# Side-chain swaps in an antibody Fv against a Bradyrhizobium killer protein

The starting design is an antibody Fv modelled against the plasmid maintenance system killer protein from Bradyrhizobium.

Target: MRIGFSTAALARTFSEFDRLRRAFGDEMAYKLANRMAVLDAADTLALVPSMPPIGCRQLDGDARFGVMVAKTQRLVFCAVGANVRKRAVDLARVTEIEIEGVR

Starting design: VH: EVQLVESGGGVVQPGRSLRLSCAASGFTFSDYHMHWVRQAPGKGPEWVAVIWGDGGETHSADSVKGRFTISRDNSFNTLYLQMNSLGPEDTAVYYCARDAYDDRHFYIGSYFDFWGQGTLVTVSS VL: QSVLTQPPSVSGAPGQRVTISCTGSSSNIVLSSYRHWYQQLPGRAPKLLIFDNNNRPSGVPDRFSGSKSGTSASLAITGLQTEDEAYYYCQSGGFFSSRMVFGGGTKVTVL

A model of the two together, with the target as the first chain:
């Protein structure tokens, strides 16, 4: 999928692996890199695994989703596009996402 | 209509400097990341450097790091490449290229939707 | 070595189909999964032909198409015409890197 960032500060942090390590620490940086690779390789959001260790799920009934990066933390992103609505998201039509951070 | 026009190329001796310019028109220049891409005779393109739309970030290829500096003047819609310590390996056509995404969209794995005509730099003794 | 590998040349008769491969290497840089293609006519600047694996910009004929499977991407030209004789370059970007990378290029010859 096409991957954007919600802020210039996030884009800057994710632009270089050394910056990702400084922001999150080594262990989390490798997890984030792996999850970003999974999101990049999936043609649609429907192809992102919903089972552990990826565990993609919708977070609060809007177009926000998260993949697992730790026991209690997720890489959070929103689905982008004309079919993105607060209640129902057709995952097979989502080809673009925007990273919001780690929660 | 998007237009990118490079200038400042020429023949120079090894160890000398050149400054390239690229005049941009037909779009909001400050909204776009801008790149320099070079192409040596008979070879494929080689990415040289990027500057972000606001000028806040720059990155360059390892082959030119420390020698080349990308910059921009958003008031005059102009992109620059300062090239120092030129060697024969720097002989190429230098292209100004626009990143396909504006600075409101930060994407991984972007591409170049518009290219200038190029300016030739020849480094020769 | 080259991060994106293309064949140096392909050829076909008018009206035929040709394909150009672009294979990524993971040895030096982790690449994004997207591949982009440029056409370069003799003496001209490169021009965007295909973006995001399989999308055509406005004005590019539908006889040009792109696809990707795994680390390998392909450009196909159907109904080959004499004006298609050019160099074709694939391009990608680094993952967690600001670098862009190009393939070595493929010369298409129309017989």
């Amino acid at each position: 999928m096409r991957i954007g960032f919600s802020t210039a500060a996030l884009a800057r942090t994710f632009s270089e692996f050394d910056r990702l390590r400084r922001a999150f620490g080594d262990e989390m940086a490798y997890k984030l890199a792996n999850r970003m690779a999974v999101l990049d390789a999936a043609d649609t959001l429907a192809l992102v695994p919903s089972m552990p260790p990826i565990g993609c799920r919708q977070l609060d009934g809007d177009a926000r989703f998260g993949v697992m990066v730790a026991k209690t933390q997720r890489l959070v992103f929103c689905a982008v596009g004309a079919n993105v609505r607060k209640r129902a998201v057709d995952l097979a039509r989502v080809t673009e996402i925007e990273i919001e951070g780690v929660r | 209509e998007v237009q990118l026009v490079e200038s400042g190329g020429g023949v120079v001796q090894p160890g000398r400097s050149l400054r390239l310019s690229c005049a941009a028109s037909g779009f909001t220049f400050s909204d776009y990341h801008m790149h320099w891409v070079r192409q040596a005779p008979g070879k494929g393109p080689e990415w040289v450097a990027v500057i972000w739309g606001d000028g806040g970030e720059t990155h360059s290829a390892d082959s030119v790091k420390g020698r080349f500096t990308i910059s921009r003047d958003n008031s005059f819609n102009t992109l620059y490449l300062q090239m120092n310590s030129l060697g024969p390996e720097d002989t190429a056509v230098y292209y100004c290229a626009r990143d396909a995404y504006d600075d409101r969209h930060f994407y991984i794995g972007s591409y170049f939707d518009f290219w200038g005509q190029g300016t030739l730099v020849t480094v020769s003794s | 070595q080259s991060v994106l590998t293309q064949p140096p040349s392909v050829s076909g008769a008018p009206g035929q189909r040709v394909t150009i491969s672009c294979t990524g290497s993971s040895s030096n840089i982790v690449l994004s999964s997207y591949r982009h293609w440029y056409q370069q006519l003799p003496g001209r600047a490169p021009k965007l032909l295909i973006f995001d694996n399989n999308n055509r910009p406005s004005g590019v004929p539908d006889r040009f198409s792109g696809s990707k499977s795994g680390t390998s991407a392909s450009l196909a030209i159907t109904g080959l015409q004499t004006e298609d004789e050019a160099y074709y370059y694939c391009q990608s970007g680094g993952f967690f890197s600001s670098r862009m990378v190009f393939g070595g290029g493929t010369k298409v010859t129309v017989l």

Binder residues carry HC (heavy chain) or LC (light chain), and unprefixed residues belong to the target. Numbering is sequential along each chain. All structures and changes in binding here are computed predictions, with no measurement to confirm them.

CDR-H3 lies along the target's N-terminal strand, pairing backbones with I3 and F5, while LC D52 forms a salt bridge with R2. CDR-H2 covers A11, R12, E16 and R19. LC F95 and LC F96 cover a largely hydrophobic helical surface, and LC S33 hydrogen-bonds to D40 beside it. Each mutant is compared with the parent sequence, meaning the best design so far.

## 1. HC F106S/LC S32D

This mutant ranks far worse, with no reliable pose. In the parent sequence, HC F106 rests against F5, T7, A8 and A11, and LC S32 grazes D40. Serine gives up the ring, and aspartate brings negative charge near an acid. Either could contribute.

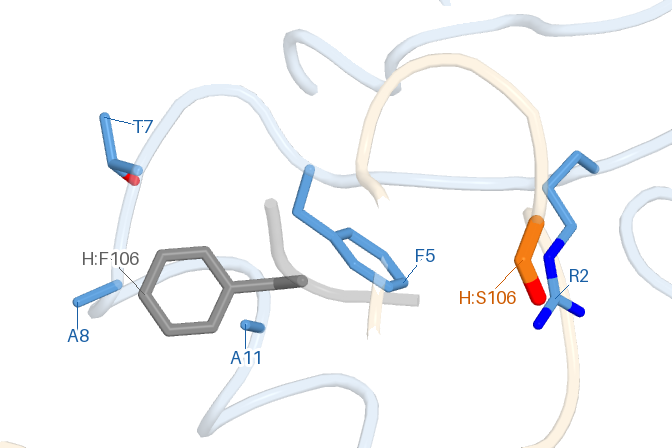
HC F106S is overlaid on the parent pose near F5, T7, A8 and A11, with the old side chain gray, the new one orange and target residues blue. The close-ups each come from a single predicted structure, whose polar contacts are dashed; some don't hold up in repeat predictions, and the text doesn't count them.

## 2. LC S33W/LC D52N

The pair ranks far worse, and the model cannot place the Fv with confidence. LC S33 in CDR-L1 normally hydrogen-bonds to both the backbone and side chain of D40, where tryptophan may be too bulky. Asparagine in CDR-L2 also removes the charge that pairs LC D52 with R2.

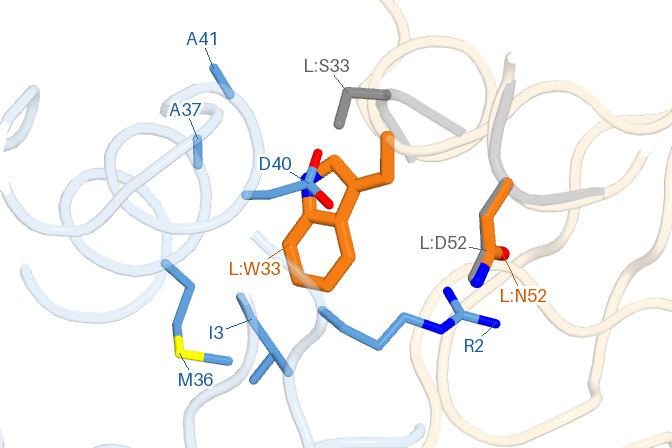
LC S33W/LC D52N is overlaid on the parent pose near R2, M36, A37 and D40.

## 3. HC F106L/HC S110G

These CDR-H3 swaps rank worse. HC L106 moves toward I3, taking its backbone hydrogen bond there from F5 and leaving T7, A8 and A11. HC G110 loses serine's faint touch on R2. HC Y101 also releases R2, and the HC E57 salt bridge to R12 goes. A loop reseated by a smaller side chain or a flexible glycine could explain the drop.

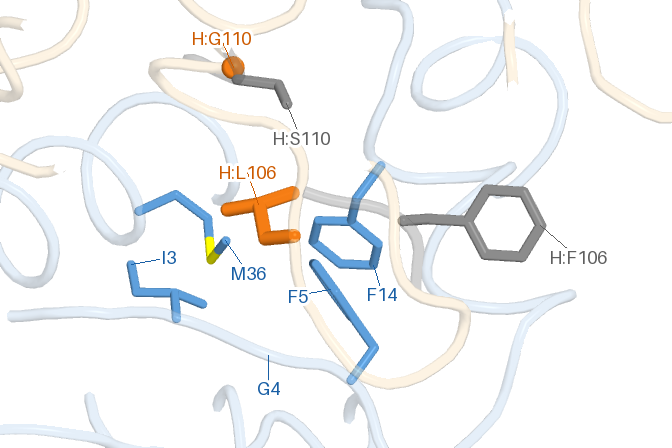
HC F106L/HC S110G is shown near I3, G4 and F5, with the old binder overlaid on the new pose.

## 4. HC F106Y/LC Y34F

The ranking is about the same. HC Y106 lies against A11 and S15, without the old contacts to F5, T7 and A8. In CDR-L1, LC F34 still covers M1 and R2 but lacks the hydroxyl that bonded to their backbone. That bonding looks dispensable, unless the swaps offset each other.

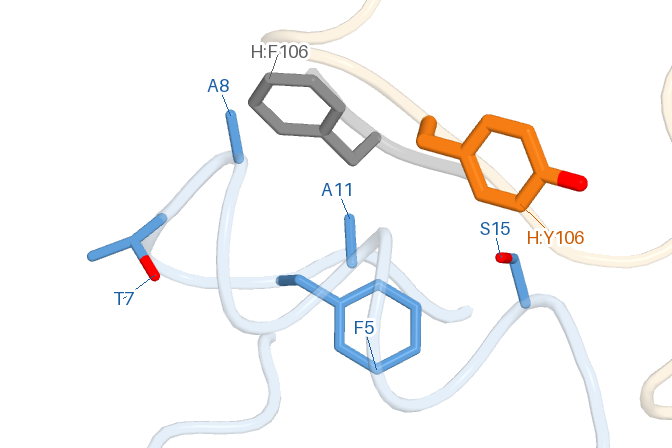
HC F106Y is shown with F5, T7, A8, A11 and S15.

## 5. HC F106S/LC Y34W

This combination also ranks about level. HC S106 only brushes the strand and A11, while LC W34 keeps the packing on M1 and R2 without tyrosine's hydrogen bonding. HC I108 stops packing against F5, and LC D52 against R2. Since HC F106S is tolerated here, suspicion for mutant 1 shifts toward LC S32D, though tryptophan could be compensating.

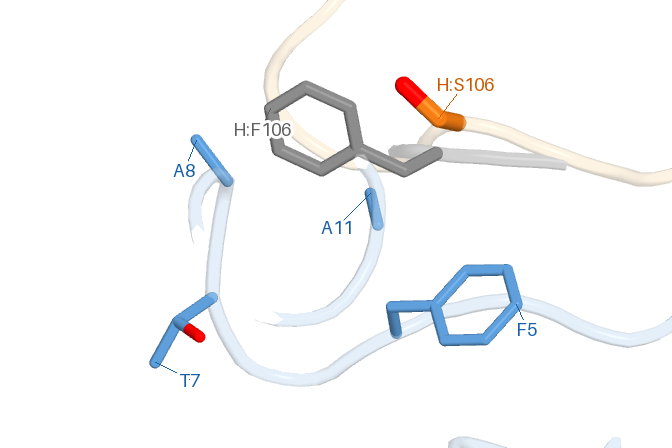
HC F106S is shown with F5, T7, A8 and A11.

## 6. HC Y101W/HC F106Y

Again the ranking hardly moves. HC W101 in CDR-H3 stays against R2 but loses tyrosine's hydrogen bond to it, and HC Y106 keeps only A11. Covering the arginine may matter more at HC 101 than bonding to it.

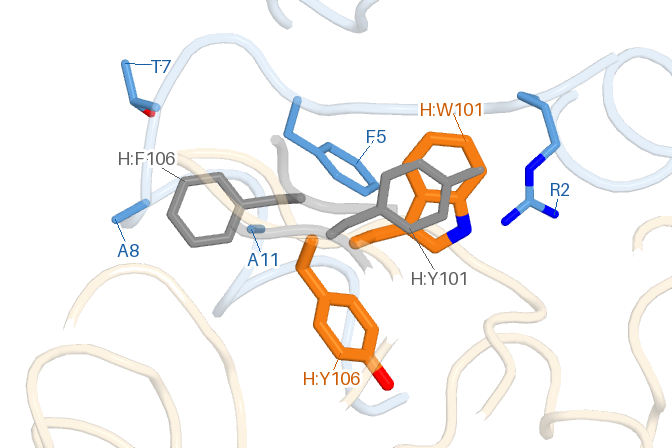
HC Y101W/HC F106Y is shown with R2, F5, T7, A8 and A11.

## 7. LC S33P/LC F95M

The result ranks far worse and has no dependable pose. Proline lacks both the hydroxyl and the backbone NH that serine can offer D40. Methionine replaces the CDR-L3 ring lying on M36, A37 and D40. Both mutants that replace LC S33 lose the pose, suggesting that it matters, although each carries a second swap.

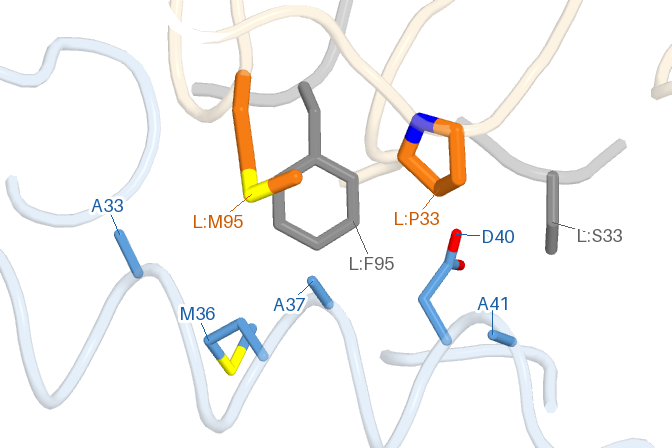
LC S33P/LC F95M is shown with M36, A37, D40 and A41.

## 8. HC H105R/LC Y34R

This mutant ranks better and becomes the parent sequence. HC H105 in CDR-H3 has no lasting target contact, whereas arginine reaches E98 to form a salt bridge. LC R34 leaves M1 and R2 for a salt bridge with D40. The new charge pairs plausibly outweigh the loss of HC I108's contacts with R2, I3 and F5, but their shares cannot be separated.

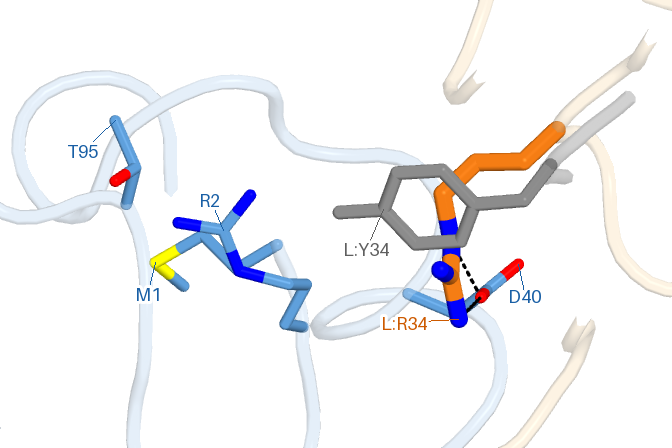
LC Y34R is shown with M1, R2, D40 and T95.

## 9. HC E57R/LC S32F

With these swaps the design ranks far worse, and no convincing pose emerges. HC E57 in CDR-H2 lies against R12 and pairs with R19, so reversing its charge probably brings repulsion. LC S32 hydrogen-bonds to D40 in the current parent sequence, which phenylalanine's side chain cannot do.

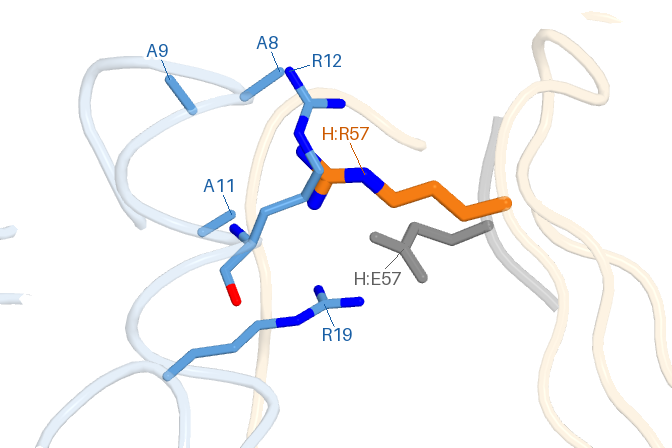
HC E57R is overlaid on the parent pose near A11, R12 and R19.

## 10. HC R105M/LC F95L

The mutant ranks roughly even, so neither swap is kept. HC M105 rests against E98 in place of the salt bridge, and LC L95 retains A37 and D40 but loses M36. A long neutral side chain seems workable at HC 105, which cautions against crediting mutant 8's gain to the E98 bridge alone.

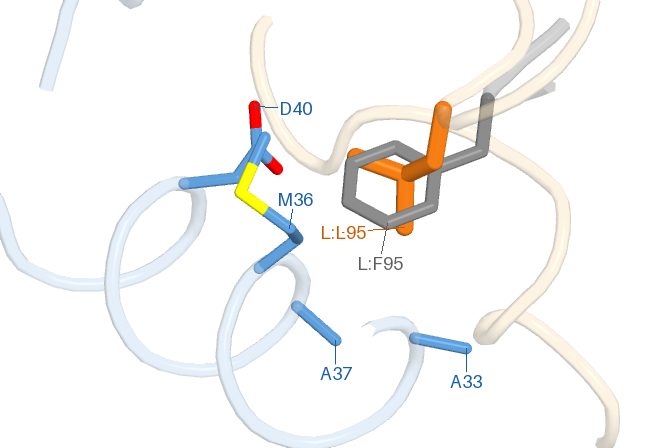
LC F95L is shown with A33, M36, A37 and D40.

## 11. HC I108K/LC S32D

This pair ranks worse. HC I108 lightly touches I3, M36 and D40, but lysine finds no stable partner. LC D32 trades serine's hydrogen bond to D40 for a glancing contact. The pose shifts, with HC F106 moving onto R2 and G4 and CDR-H2 losing packing on A11 and R12. As in mutant 1, an acid near D40 is a plausible liability.

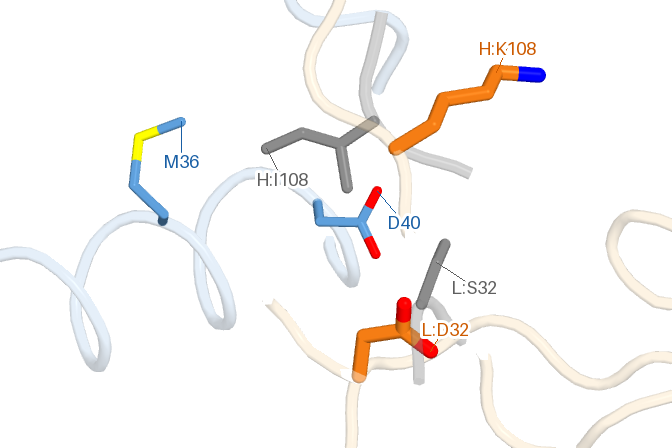
HC I108K/LC S32D is shown with M36 and D40.

## 12. HC F106Y/LC F95L

Together these rank better, and both enter the parent sequence. HC Y106 spreads over F5, T7, A8 and A11, where phenylalanine reaches only F5 and S15. LC L95 again keeps A37 and D40 without M36, and LC F96 loses F14. Backbone bonds form from HC R105 to F5 and from HC I108 to I3, so better strand pairing may explain the gain. Both swaps appear in earlier neutral mutants, suggesting that context matters.

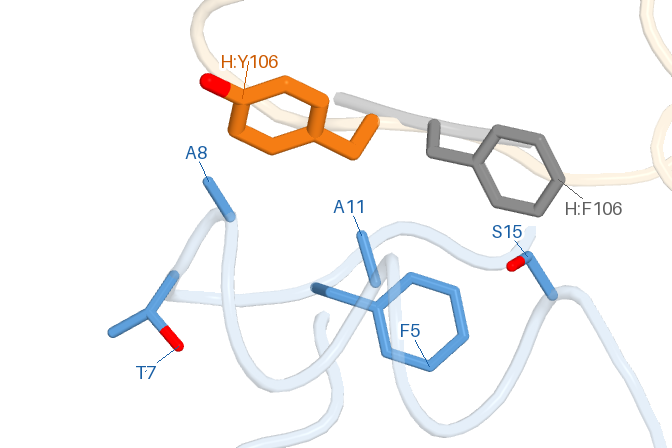
HC F106Y is shown with F5, T7, A8, A11 and S15.

## 13. HC Y111I/LC L95K

Here the design ranks far worse. Neither residue at HC 111 in CDR-H3 holds a target contact, so any effect there is probably indirect. LC K95 keeps A37 but loses D40, forming no salt bridge, and LC F96 comes off L20. A charge may be unwelcome at this hydrophobic patch.

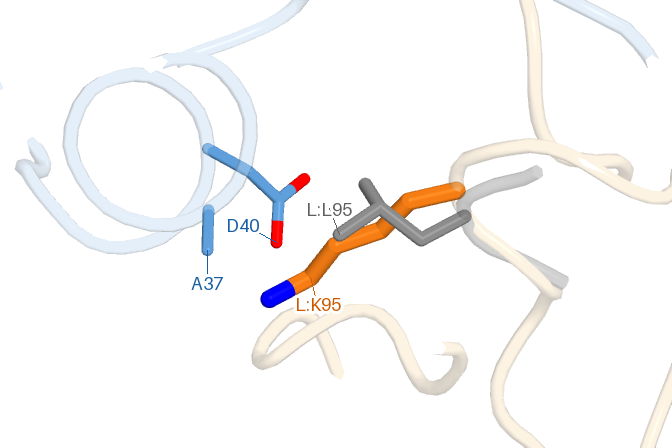
LC L95K is shown with A37 and D40.

## 14. HC Y101L/LC N55K

The mutant ranks better and takes over as the parent sequence. HC L101 packs against R2, which tyrosine only skims by this stage. HC I108 and HC G109 regain backbone hydrogen bonds to R2. HC R105 settles against F5 while losing a salt bridge to E96, and HC Y106 leaves T7 and A8. Leucine may let the loop close around R2. LC 55 in CDR-L2 has no steady contact before or after, so the contacts cannot explain any contribution from lysine.

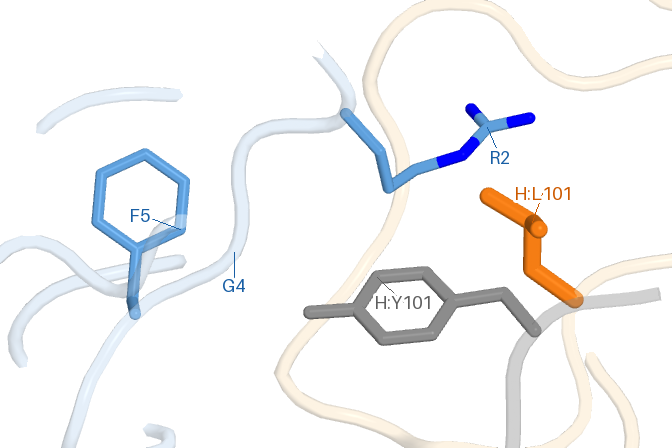
HC Y101L is shown with R2, G4 and F5.

## 15. HC Y107D/LC D52L

These swaps rank far worse and are dropped. HC Y107 in CDR-H3 lies against F5 and S15 and bonds to the F14 backbone. Aspartate abandons those contacts for a salt bridge with R2, close to the like charge of E96. LC L52 loses its own bridge to R2, and HC L101, HC I108 and HC G109 release that residue too. The new charge pair apparently cannot replace this network.

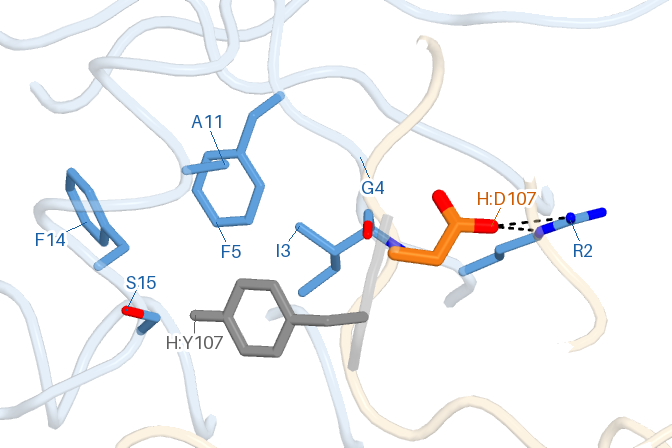
HC Y107D is shown with R2, F5, F14 and S15.

## What the predictions favor

The best design carries HC Y101L/H105R/F106Y and LC Y34R/N55K/F95L, and it ranks far better than the start in predicted binding.

Final design: VH: EVQLVESGGGVVQPGRSLRLSCAASGFTFSDYHMHWVRQAPGKGPEWVAVIWGDGGETHSADSVKGRFTISRDNSFNTLYLQMNSLGPEDTAVYYCARDALDDRRYYIGSYFDFWGQGTLVTVSS VL: QSVLTQPPSVSGAPGQRVTISCTGSSSNIVLSSRRHWYQQLPGRAPKLLIFDNNKRPSGVPDRFSGSKSGTSASLAITGLQTEDEAYYYCQSGGLFSSRMVFGGGTKVTVL

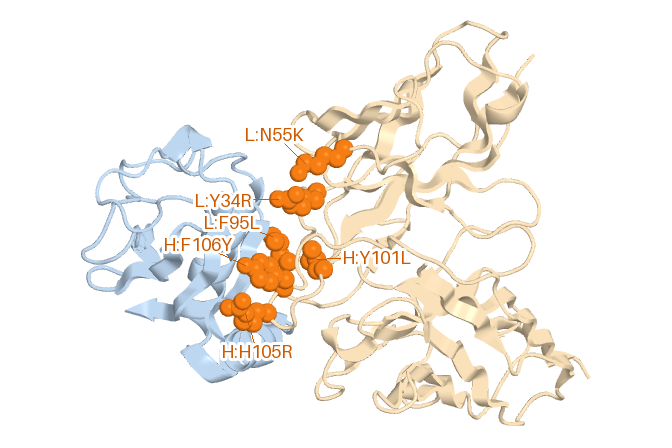
The final complex shows the target in pale blue and the binder in pale orange, with side chains that differ from the start as orange spheres.

Because the swaps come in pairs, individual preferences remain inferences. Along the target's N-terminal strand, the predictions favor backbone bonding from CDR-H3, with R2 covered by HC L101 and paired with an acid at LC 52. HC R105 reaches E98, though methionine seems tolerated. Tyrosine suits HC 106, finally lying on R2, I3 and G4 and bonding to E96, while HC Y107 covers F5 and S15. LC R34 ends up against R2 despite their like charges, so its D40 bridge is not a fixed feature.

On the helices, the models favor small hydrogen-bonding serines at LC 32 and LC 33 for D40, and an acid at HC 57 for R19. Hydrophobic side chains suit LC 95 against A37 and LC 96 against F17, L20, A33 and M36.

The swaps to avoid are those found in lower-ranking mutants: acid, bulk or proline in place of the serines facing D40, a positive charge at HC 57, loss of the LC 52 acid, and charges replacing the packing residues at HC 107, HC 108 or LC 95.